# A nanobody against a Bacillales DUF1878 protein

The surface this nanobody covers on its target, a DUF1878 domain-containing protein from Bacillales, is mostly helical. Lysines lie beside leucine and tyrosine side chains, while a run of acidic residues surrounds a phenylalanine near a loop.

Target sequence: MNEYKVLWQRIHLLEYHQKLFVKLLNNPKLEFYKLVIENGLNEQETEKFFDLCDKLSMKLEEQKAEGYVYFHPLFEQLSAALPANLKMEEVIRACLLQNLYKPLFLEFEKYL

Starting nanobody: EVQLVESGGGVVQPGRSLRLSCAASGFVINARSMHWVRQAPGKGLEWIGNIDPVGDTNYNPSLKSLVTISRDDSTNTLYLQMNSLRAEDTAIYYCARGPSFSPSLAALKYWGKGTLVTVSS

All structures are predicted, and effects on binding are computed from their interfaces rather than measured. Numbering is sequential along each chain, not by an antibody scheme. Mutations are always in the nanobody, and each mutant is compared with the baseline, the best design so far.

## I29F+N30R

In CDR1, I29 has no steady target contact, while N30 hydrogen-bonds to the backbone of target N99. The pair is predicted to destabilize the complex greatly. No reliable pose emerges, and the mutations' effects cannot be separated.

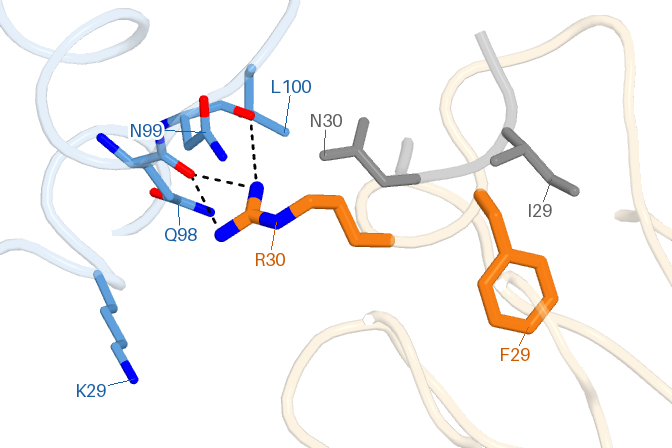
I29F+N30R near target K29, Q98, N99 and L100, with old side chains gray, new ones orange and target residues blue. Each close-up shows one of several predicted models, with close polar atoms joined by dashes; a bond that most other predictions lack is treated as absent in the text.

## F101W

F101 in CDR3 rests against target L20, K23 and Y33 and makes a backbone hydrogen bond to K19. The mutant underperforms badly in silico. Tryptophan instead touches and hydrogen-bonds to target E43, and nanobody S100 loses its bonds to target E47. The larger ring probably does not fit the original site.

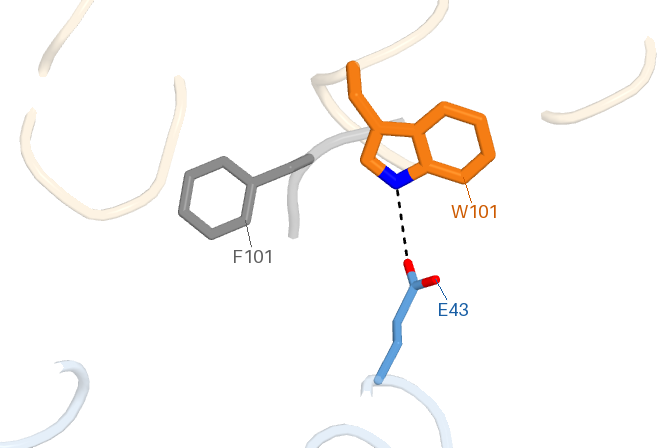
F101W and target E43, with the old binder superimposed on the new pose.

## R32K+F101M

R32 in CDR1 forms salt bridges with target E47, D51 and D54 and leans on F50; nanobody F101 covers target L20, K23 and Y33. Strong destabilization is predicted, with no dependable pose. Charge and hydrophobicity are conserved, so side-chain shape may matter at either position.

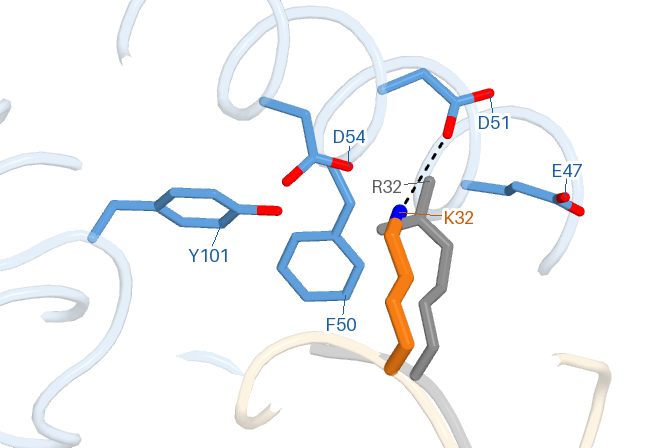
R32K with target E47, F50, D51, D54 and Y101.

## F27G+S100D

F27 in CDR1 lies against target D54, and S100 in CDR3 hydrogen-bonds to target E47. This mutant falls far behind in silico and cannot be placed confidently. Aspartate may repel target E47, though losing the aromatic ring could also contribute.

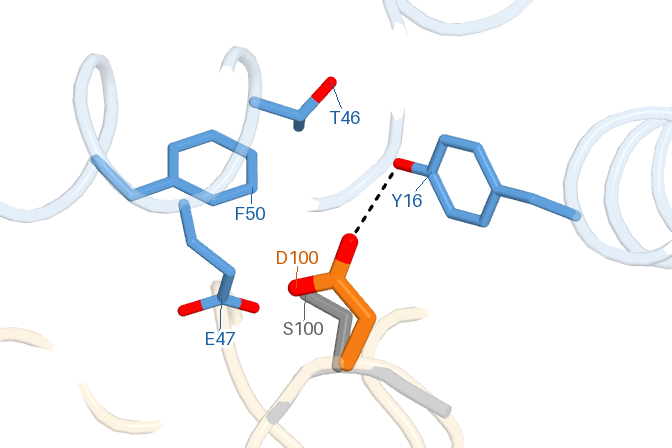
S100D with target Y16, T46, E47 and F50.

## D52T

D52 in CDR2 forms a salt bridge with target K23. Threonine is predicted to destabilize the complex severely. It finds no steady partner, and nanobody S100 loses its bonds to target E47, suggesting that the charge pair helps position more than its own loop.

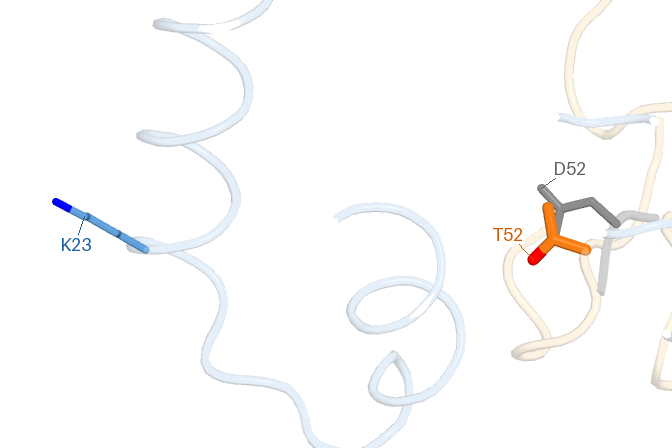
D52T beside target K23.

## P99R

P99 in CDR3 grazes target E43 and E47. The mutant performs about as well as the baseline in silico and is not kept. Arginine contacts both glutamates and forms a salt bridge with target E43, a gain perhaps offset by desolvation or the loss of proline's rigidity.

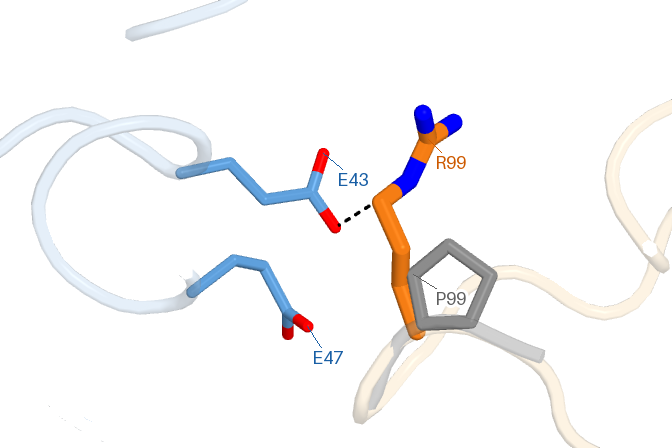
P99R with target E43 and E47.

## R97K+P103D

Both CDR3 residues make only glancing contact, R97 with target D51 and D54, and P103 with target K19. The mutant outperforms the baseline in silico, and both mutations are carried forward. Neither new residue touches the target steadily, so the contacts do not explain the gain or assign it to either mutation.

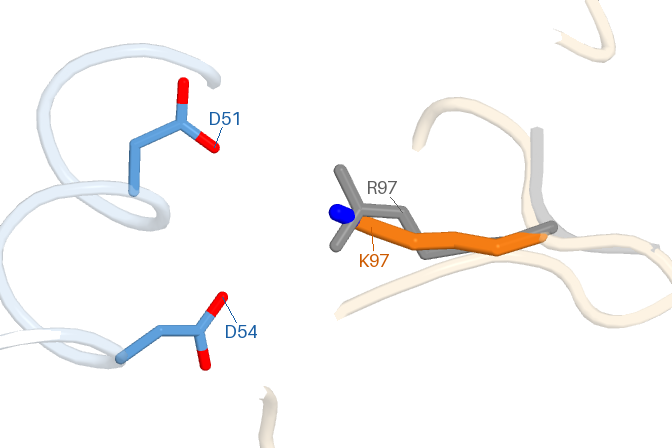
R97K with target D51 and D54.

## G26I+F101W

G26 in CDR1 brushes target D54 and M58, while nanobody F101 sits against target L20, K23 and Y33. The prediction is a much less stable complex. Isoleucine settles against target M58, but tryptophan only skims target E43. The earlier F101W mutant makes tryptophan the likelier cause.

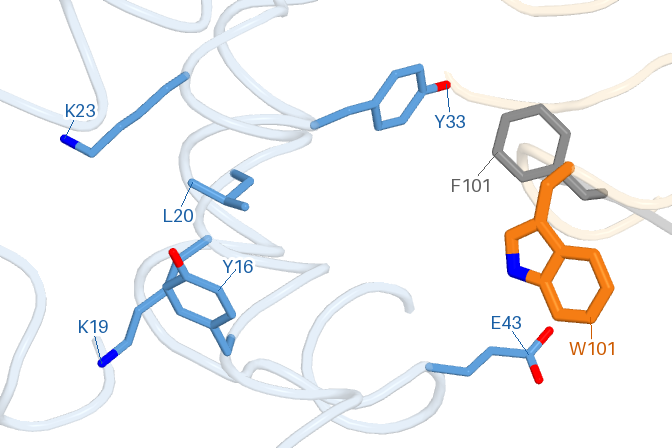
F101W with target Y16, K19, L20, K23, Y33 and E43.

## R32G

Nanobody R32 bridges to target E47, D51 and D54 and contacts F50. With glycine, the design underperforms by a wide margin in silico. The position no longer holds the target, which suggests that arginine's pairing with the acidic cluster is a main anchor.

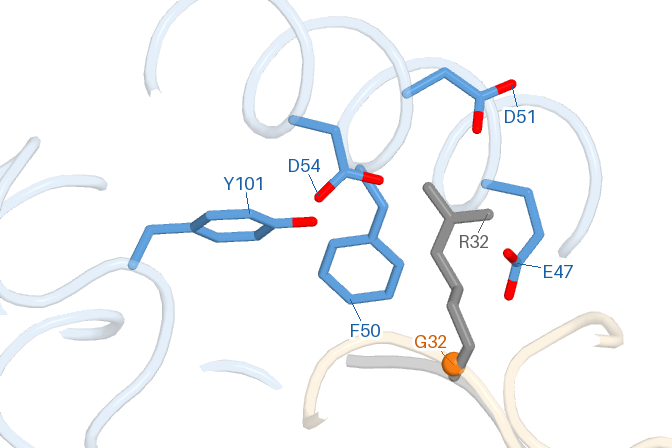
R32G with target E47, F50, D51, D54 and Y101.

## N30K

Nanobody N30 hydrogen-bonds to the backbone of target N99. Lysine is predicted to stabilize the complex and joins the baseline. It trades the hydrogen bond for packing against target N99 and L100, probably through its long aliphatic stem. The similarly long arginine appeared only with I29F, so its own effect is unknown.

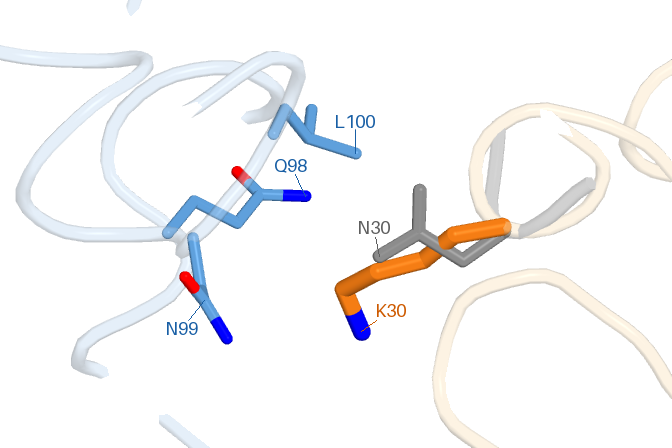
N30K with target Q98, N99 and L100.

## F101Q

Nanobody F101 covers target L20, K23 and Y33, with a backbone hydrogen bond to K19. Glutamine is expected to destabilize the complex sharply. No convincing pose remains, plausibly because a polar amide is a poor substitute for a ring on this largely nonpolar patch.

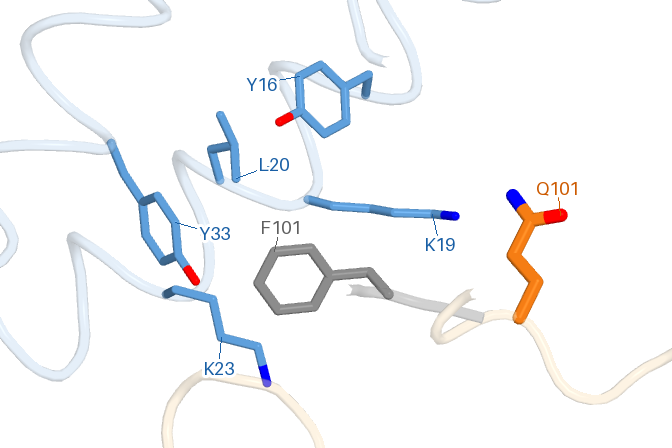
F101Q superimposed on the baseline pose, with target Y16, K19, L20, K23 and Y33.

## V28T+S100G

V28 in CDR1 touches target Y101 and makes a backbone hydrogen bond to D54; nanobody S100 bonds to target E47 through both backbone and side chain. In silico, the mutant underperforms heavily.

Threonine keeps valine's contacts and adds a hydrogen bond to target D54, while glycine retains only the backbone bond. Nanobody F27 leaves target D54, and nanobody K30 swaps packing against target N99 for a bond to its backbone. Losing the serine hydroxyl may loosen CDR3, but neither mutation is tested alone.

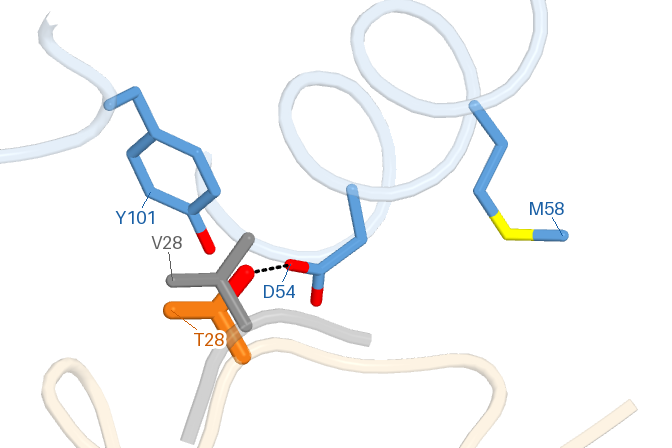
V28T with target D54, M58 and Y101.

## A31V

A31 in CDR1 nestles against target F50 and Y101. Valine is predicted to destabilize the complex. It additionally reaches target L100, but nanobody F27 loses target D54, and nanobody K30 again shifts from packing to a backbone bond with target N99. The added bulk may displace CDR1.

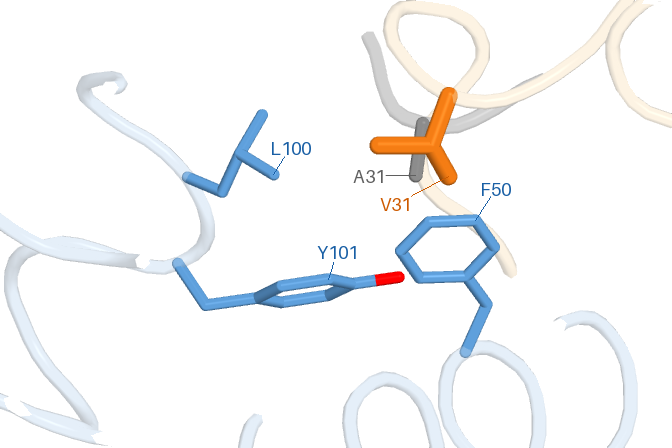
A31V with target F50, L100 and Y101.

## P53K+F101L

P53 in CDR2 lightly touches target Y33, part of the patch under nanobody F101. This pair trails the baseline badly in silico, leaving the pose uncertain. Leucine may not replace a flat ring, and lysine may disturb CDR2; either could be responsible.

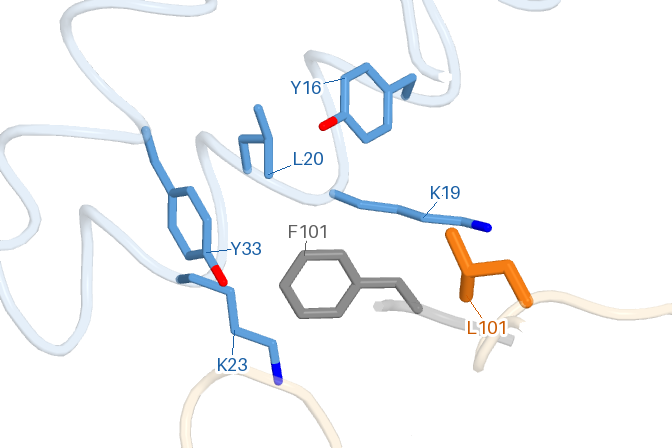
F101L superimposed on the baseline pose, with target Y16, K19, L20, K23 and Y33.

## D52E

Nanobody D52 pairs with target K23, and glutamate extends the same charge by a methylene. The modelled complex is greatly destabilized. E52 has no steady contact, nanobody V54 and D56 lose target K23, and nanobody F101 loses target L20, although nanobody K30 gains a bond to the backbone of target N99. Together with D52T, this suggests that both charge and reach matter.

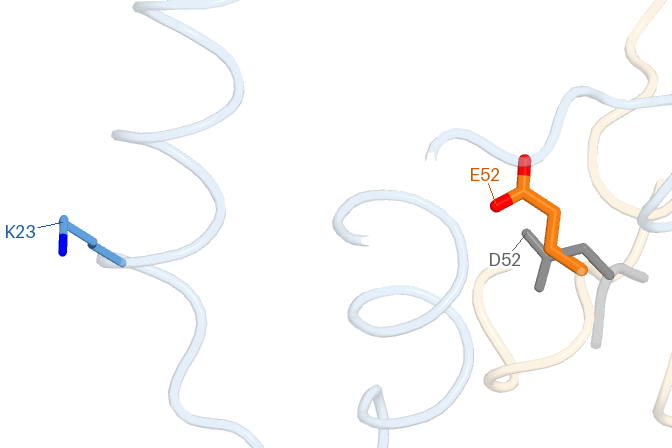
D52E beside target K23.

## F101V

The ring of nanobody F101 meets target L20, K23 and Y33, alongside its backbone bond to K19. Valine underperforms drastically in silico. The nanobody has no trustworthy pose, probably because the short, branched side chain cannot span the patch.

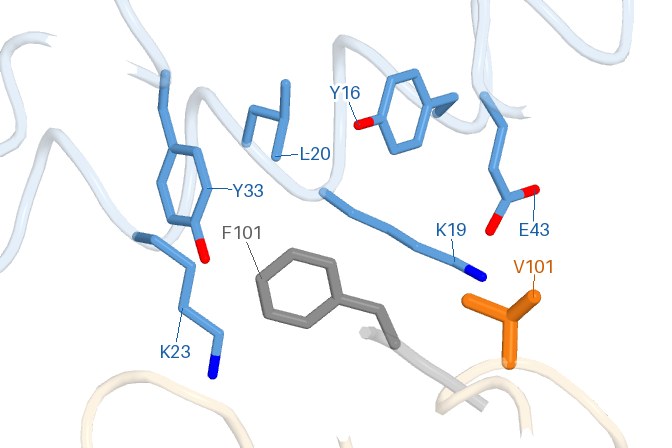
F101V superimposed on the baseline pose, with target Y16, K19, L20, K23, Y33 and E43.

## N30K+R97K+P103D

The best design overall carries these three mutations and far outperforms the starting nanobody in silico, with a confidently predicted interface.

Final sequence: EVQLVESGGGVVQPGRSLRLSCAASGFVIKARSMHWVRQAPGKGLEWIGNIDPVGDTNYNPSLKSLVTISRDDSTNTLYLQMNSLRAEDTAIYYCAKGPSFSDSLAALKYWGKGTLVTVSS

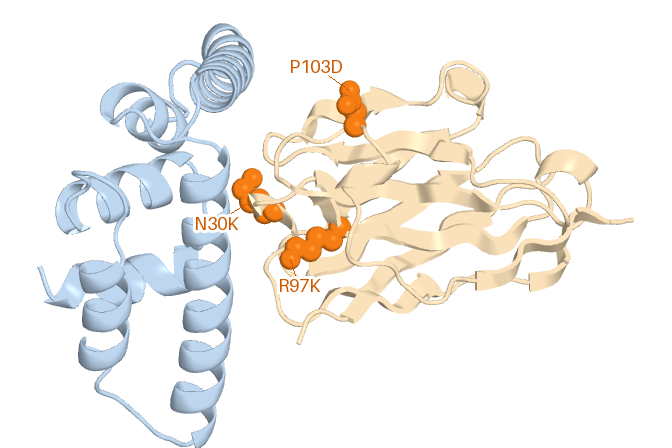
The final complex, with the target pale blue, the nanobody pale orange and the mutated side chains as orange spheres.

## What this target wants from a binder

The predictions favor an anchor in each CDR: arginine at 32 for target E47, D51 and D54; aspartate at 52 for target K23; and phenylalanine at 101 for target L20, K23 and Y33. Around these, they favor lysine at 30 along the target loop and a small alanine at 31. Keeping nanobody F27, V28 and S100 looks prudent, although the evidence comes only from double mutants. Nanobody K97 and D103 are favored as a pair, for reasons the contacts do not reveal.

The predictions argue against removing the arginine at 32, lengthening or neutralizing the aspartate at 52, adding bulk at 31, or making position 101 larger, smaller or polar. An added contact, even a salt bridge, does not by itself promise a more stable modelled complex.